A binder for this site on the Mop domain-containing protein of a Gemmatimonadota bacterium faces a mixed chemical problem. Exposed backbone, nonpolar side chains and charged groups lie close together across strands, loops and helices, and any polar group that is buried needs a replacement for the water it loses. The binder here is a nanobody. All structures and binding effects described are computed, and none has been measured.

Target sequence: MTPENLFRVDLPAGDGVKTVRVGSIALVVMTDRTGPAVVAVPPTDIFVSREPLPSSARNVFKGRVTGMAIEHRGAGVHVRADMGGVELVAAVTAEAAQDLALNPGGAVVFSFKATAVQVF

Starting nanobody: QVQLVESGGGLVQPGGSLRLSCAASGFTISNYRMGWYRQAPGKQRELVARFASPSNTKYADSVKGRFTISGDNAKNTVYLQMNSLKPEDTAVYYCNAKSLIVSPSRPRPDYWGQGTQVTVSS

A model of the two together, with the target as the first chain:
Amino acid sequence: MTPENLFRVDLPAGDGVKTVRVGSIALVVMTDRTGPAVVAVPPTDIFVSREPLPSSARNVFKGRVTGMAIEHRGAGVHVRADMGGVELVAAVTAEAAQDLALNPGGAVVFSFKATAVQVF
Amino acid sequence: QVQLVESGGGLVQPGGSLRLSCAASGFTISNYRMGWYRQAPGKQRELVARFASPSNTKYADSVKGRFTISGDNAKNTVYLQMNSLKPEDTAVYYCNAKSLIVSPSRPRPDYWGQGTQVTVSS
């Protein structure tokens, strides 16, 4: 179980694509589950960019980098960003972090599909 | 439908200047590391300049101080200003875009233009 991007939510009734609030943001989730649940977004399923993408991703959040940590294997970087008061973590390669000039305080966009959101 | 179209190449005398343009479509250049590469006959393609951000710009040693890469987000175009041109700068110049849309579980798309010829000769 990943320790990152876990949120307790109350899933609305219905099947398929749902929107659920997490603090000040809304997550778009693909699930037939209803009621109390935990949702998780794997950091490796988040796309990181400078500007919003013309894509089918239903979750698009603009925010600012709050921190960065090297993965224990040394191949990647966990990027933490504040998305309207909710912190999300994405995993990127070290080259990509350098190319994006990811630094604390810098602007960043995280994007992911509704299907990338896991429900427990 | 990604397309990179280079222009501005041509024949110029040593010491002259040219400005290359790379017009991009199908993506926003601010989400890409943009670059210029060149290839002379019989040689491998080499980096000339690339721009990922103001703090992450790189030039080949052979062009430092003479060439400048810049971008215009409003026109979705990247430029290479080439000053003090030398015969050794003769090559086909290629525009390159490498996605800054990144995840460790996904390849980063990499796109190339068709190139524009620069010839520096008396």

Residues are numbered sequentially along each chain, not by an antibody scheme. In the starting design, which is the current lead until a swap improves on it, CDR3 lies across target F47, V48, A91 and V92. Binder R33 and R108 pair with target E95 and D99, while CDR1 and CDR2 also reach target R50.

Trial 1, R33→N + S53→T + S103→T, underperforms in silico. In the current lead, binder R33 forms salt bridges with target E95 and D99, binder S53 only grazes the surface, and binder S103 hydrogen-bonds to the backbone of target T44. The variant cannot be placed reliably. Losing the positive charge is a plausible cause, though the swaps cannot be separated.

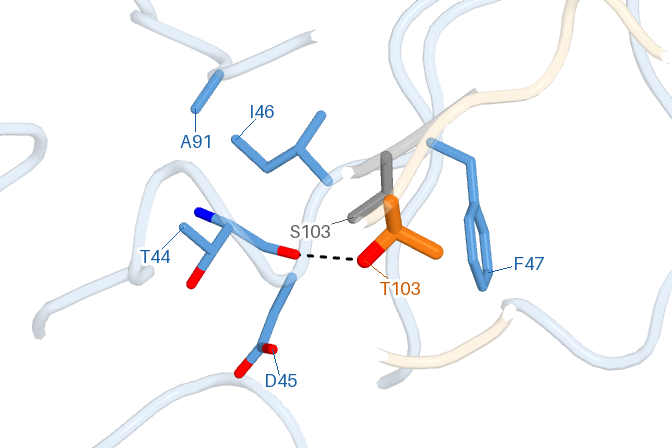
S103→T beside target T44, I46 and F47, with the old side chain in gray, the new one in orange and target residues in blue. In every panel, a dashed line is a polar contact in that particular model; a bond that most other predictions lack is treated as absent in the text.

With N56→D + L100→G + S103→M in trial 2, predicted binding is reduced. Binder N56 normally bonds to the backbone of target Q98, and binder L100 rests against the target's D99 and L100. No dependable arrangement emerges for the variant. Glycine removes a nonpolar side chain and aspartate adds charge near an acidic helix, so either may contribute, as may the bulkier methionine.

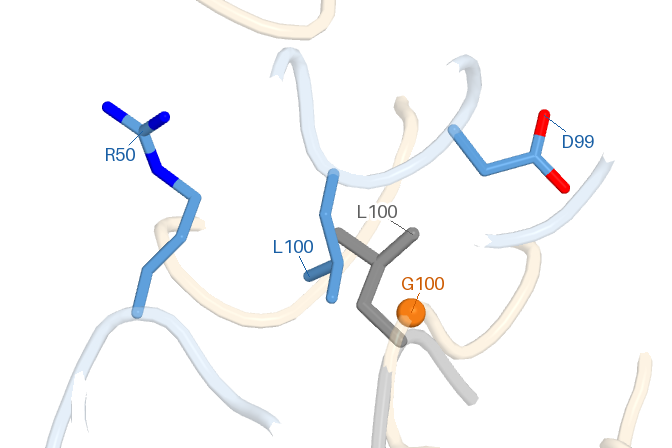
Binder L100→G, shown with target R50, D99 and L100.

Trial 3, P104→Y, is predicted to stabilize the complex greatly and becomes the current lead. Proline at this CDR3 position touches target T44, A91 and V92. Tyrosine keeps those contacts, reaches target G74, A75, G76 and T93, and hydrogen-bonds to the G74 backbone. Its own backbone pairs with that of target A91. Binder S103 gives up its bond to target T44, while binder S105 gains bonds to target T44 and D45. Unlike proline, tyrosine has a backbone NH to donate, so the gain may come from the main chain as well as the ring.

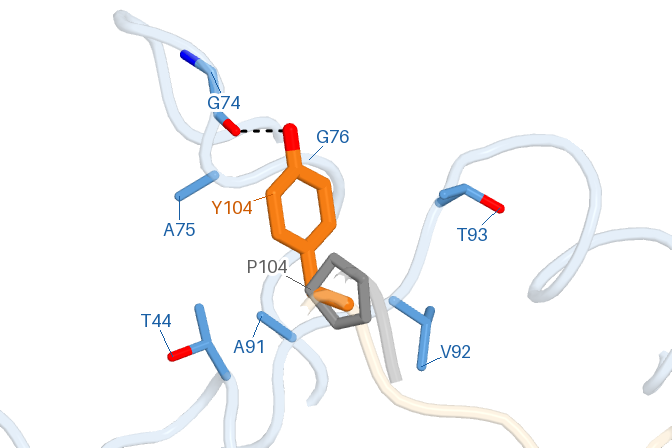
P104→Y among target T44, G74 to G76 and A91 to T93.

Trial 4 combines L100→I + Y104→S + R106→K, and the design is far less likely to bind, by the model. These CDR3 swaps reshape the leucine against the target helix, remove the ring and replace the arginine lying on target F47. Lost packing is a reasonable guess, but the new contacts are too uncertain to read.

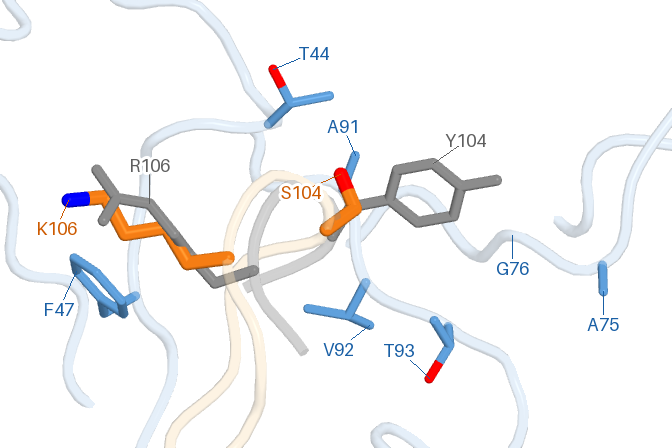
Y104→S + R106→K near target T44, F47, A91 and V92.

In trial 5, N31→G + L100→Y + V102→T underperforms by a wide margin in silico. Binder position 31 is peripheral before and after. The new tyrosine keeps the leucine's partners, and threonine, like valine, pairs with the backbone of target V48 and touches V48, V92 and A96. Binder A52 loses its backbone bond to target R50. A hydroxyl among nonpolar neighbours or an oversized ring could be costly, though neither is tested alone.

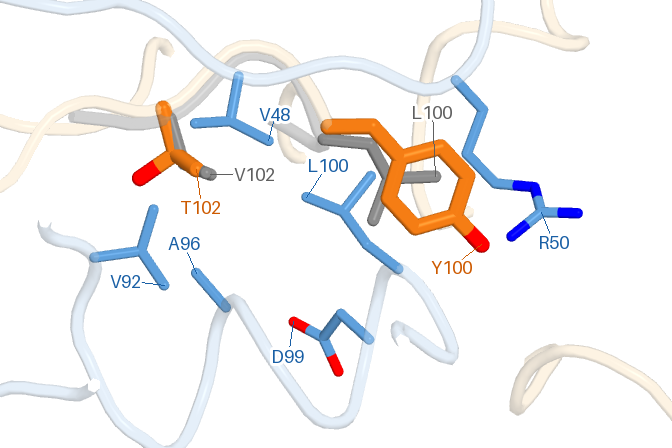
Binder V102→T + L100→Y with target V48, V92, A96, D99 and L100.

Trial 6 makes the swap S103→A, and predicted binding is improved, so alanine is carried forward. Both side chains lie against target F47, but neighbouring binder Y104 now gains a backbone hydrogen bond with target T44. The serine has had no bond to the target since trial 3, and removing its hydroxyl probably lets the loop settle closer.

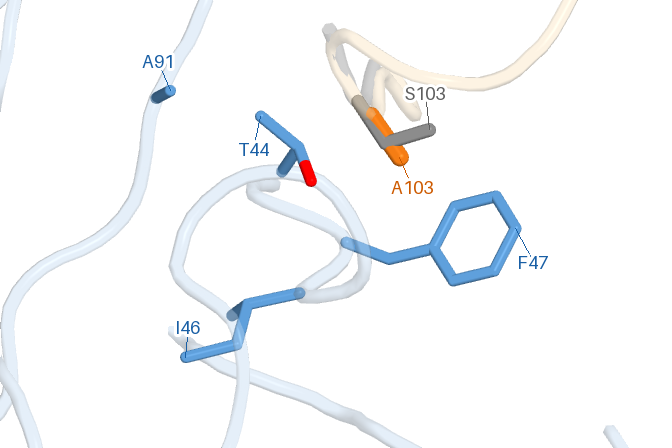
S103→A next to target T44, I46, F47 and A91.

Trial 7, R33→Y + A52→T + Y104→H, is predicted to destabilize the complex severely. It removes the arginine paired with target E95 and D99, enlarges a CDR2 residue that contacts target R50 and D99, and puts a more polar ring at binder position 104. With no trustworthy structure for the variant, the damage cannot be apportioned.

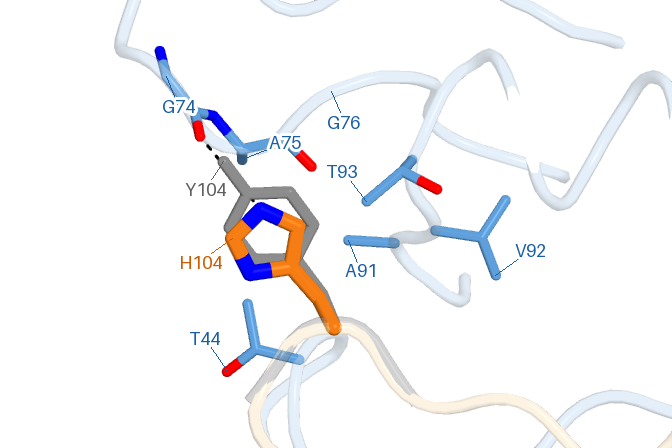
Y104→H with target T44, G74 to G76 and A91 to T93.

After V102→L in trial 8, predicted binding is sharply reduced. The binder's valine fits against target V92 and A96 while its backbone pairs with target V48. Leucine is also nonpolar, yet leaves the model unable to settle on a complex. This suggests a tight space, where a longer side chain would disturb the backbone pairing.

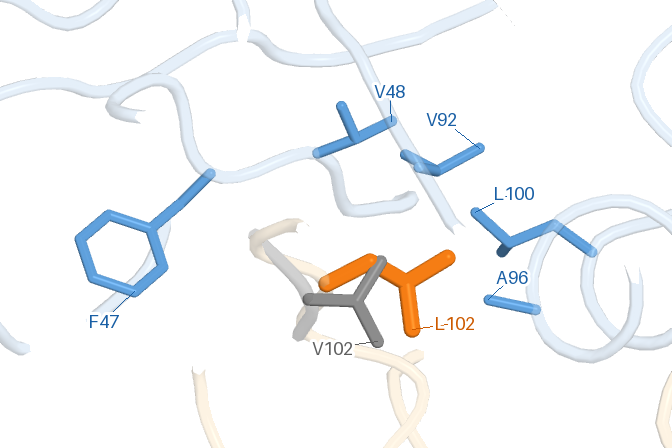
V102→L amid target F47, V48, V92 and A96.

Trial 9, I101→Y, leaves predicted binding essentially unchanged, and the current lead keeps isoleucine. That residue covers target F47, S49 and L53. Tyrosine retains F47 and L53, reaches target S111 and hydrogen-bonds to target S55, while binder R106 comes near the like charge of target K113. The position seems to have room for a ring, without net benefit.

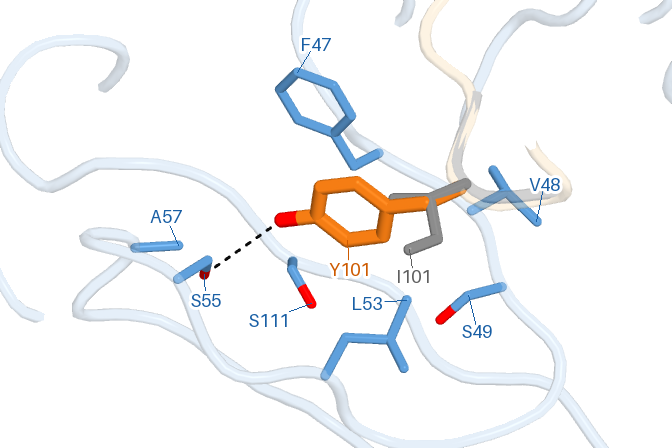
I101→Y beside target F47, L53, S55 and S111.

Trial 10, R108→G, makes the nanobody much less likely to bind, by the model. This CDR3 arginine forms salt bridges with target E95 and D99 and leans on target A96, whereas glycine makes no lasting contact. Binder K98 also loses its bridge to target E95, and binder V102 its contact with target V92. The arginine appears both to complement the acidic helix and to steady the loop.

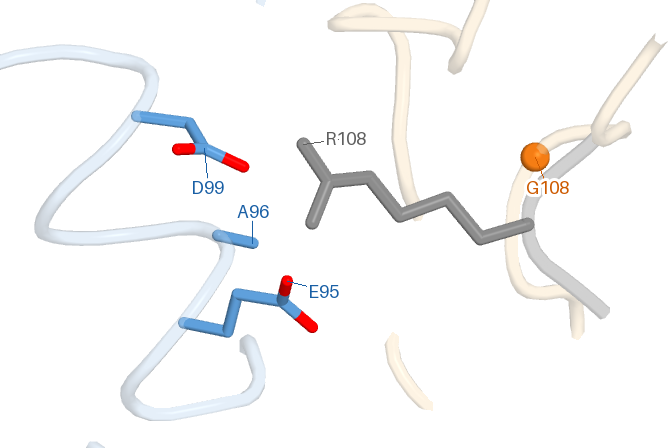
R108→G facing target E95, A96 and D99.

The swap in trial 11, A103→T, underperforms in silico. Threonine still touches target F47 and adds hydrogen bonds to the backbone of target T44 and I46. However, binder Y104 and S105 lose their main-chain pairing with target T44, and S105 its bond to target D45. The side chain seems to win its bonds at the expense of a better network next door.

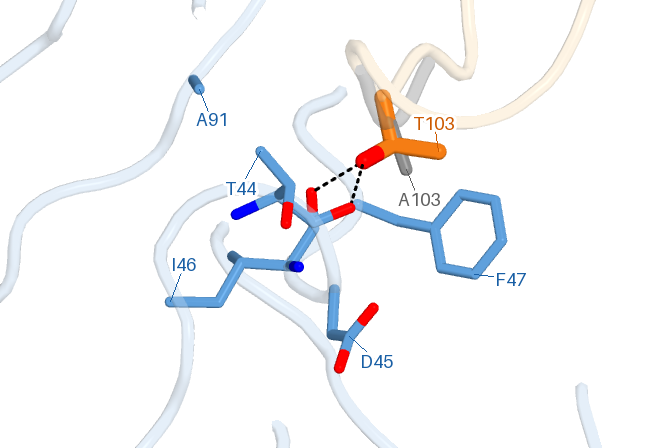
A103→T alongside target T44, D45, I46 and F47.

In trial 12, binder L100→D is predicted to destabilize the complex. Aspartate keeps contact with target L100 and forms a salt bridge with target R50, but no longer rests on target D99. Binder R33 loses its bridges to target E95 and D99, and binder N56 its bond to target Q98. New hydrogen bonds from binder N31 and R33 apparently do not repay the cost of placing an acid beside an acidic patch.

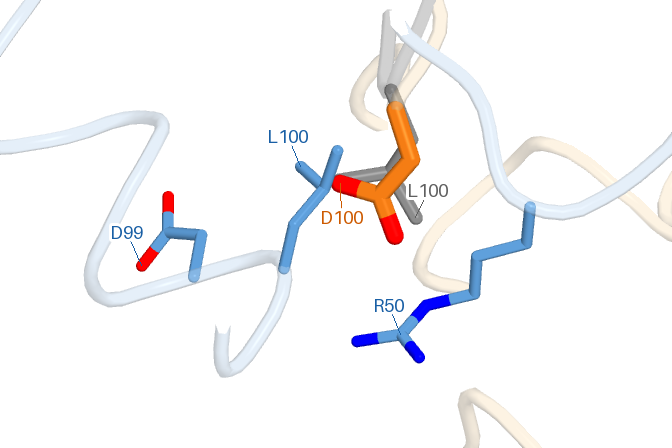
Binder L100→D near target R50, D99 and L100.

Trial 13 tests binder L100→V, and predicted binding is greatly reduced. Valine touches target D99 and L100 just as leucine does, and binder Y104 even gains a bond to the backbone of target G74. The contacts do not explain the loss, though a shorter, β-branched side chain may fill the space less well.

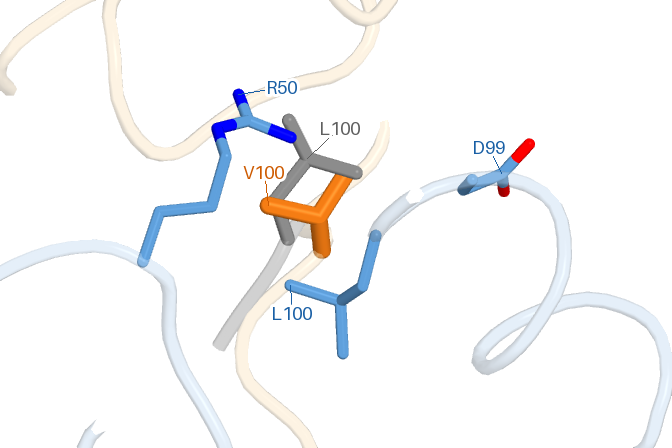
Binder L100→V with target R50, D99 and L100.

Trial 14, S53→D + I101→W + S105→R, underperforms heavily in silico. Aspartate gains a salt bridge with target R50, and tryptophan keeps the isoleucine's partners. Arginine still touches and bonds to target T44, but lacks the serine's bonds to the T44 backbone and to target D45. Binder Y104 also loses its pairing with T44. The weakened network is a likely cause, though no single swap can be blamed.

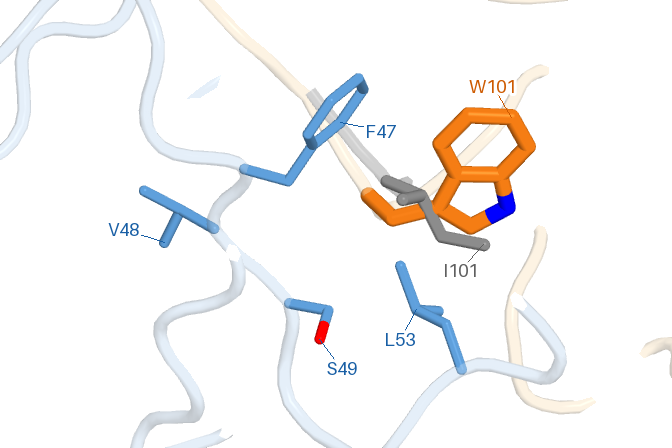
I101→W against target F47, S49 and L53.

Trial 15, S55→T + T57→I + Y104→L, outperforms the current lead in silico and replaces it. Neither new CDR2 residue holds a steady contact with the target. Leucine gives up the tyrosine's contacts with target A75 and G76, but keeps the packing against target T44, A91, V92 and T93 and the backbone bonds to T44 and A91. Binder R106 moves near target K113. The ring is thus dispensable in this combination, although the contacts do not reveal why the design improves or which swap is responsible.

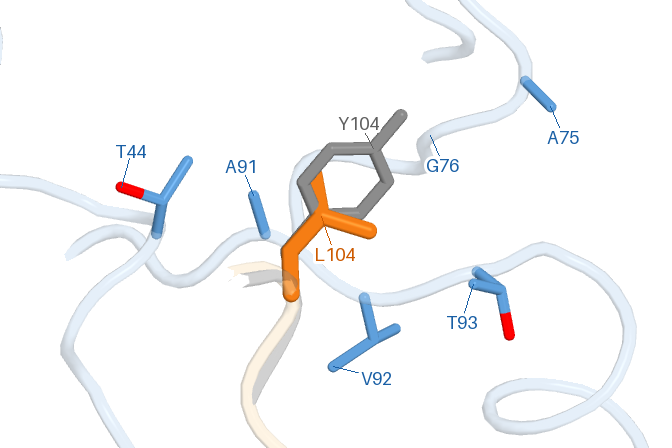
Y104→L among target T44, A75, G76 and A91 to T93.

The best design overall carries S55→T + T57→I + S103→A + P104→L. Its predicted binding is greatly improved over the start, and its interface is modelled with confidence.

Final nanobody: QVQLVESGGGLVQPGGSLRLSCAASGFTISNYRMGWYRQAPGKQRELVARFASPTNIKYADSVKGRFTISGDNAKNTVYLQMNSLKPEDTAVYYCNAKSLIVALSRPRPDYWGQGTQVTVSS

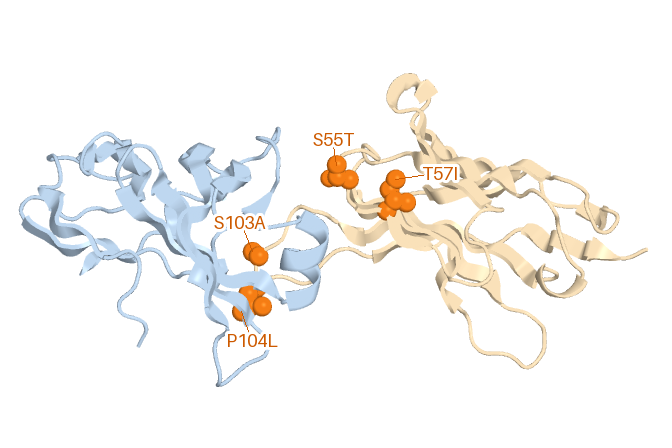
The whole final complex, with the target in pale blue, the binder in pale orange and side chains that differ from the start as orange spheres.

For this target, the predictions favor a CDR3 that pairs backbone with backbone: binder position 102 with target V48, 104 with T44 and A91, and 105 with T44. Along that loop they favor leucine at 100, valine at 102, a small alanine at 103 and a substantial residue such as leucine or tyrosine in place of proline at 104. Serine at 105 supplies further hydrogen bonds, and position 101 accepts isoleucine or tyrosine over target F47 and L53. The target's acidic E95 and D99 are met by positive charge from binder R33, K98 and R108, with the clearest evidence for R108. The predictions disfavor removing that charge, putting an acid or a shorter side chain at binder position 100, lengthening 102, or adding polar contacts that cost the loop its backbone pairing with target T44.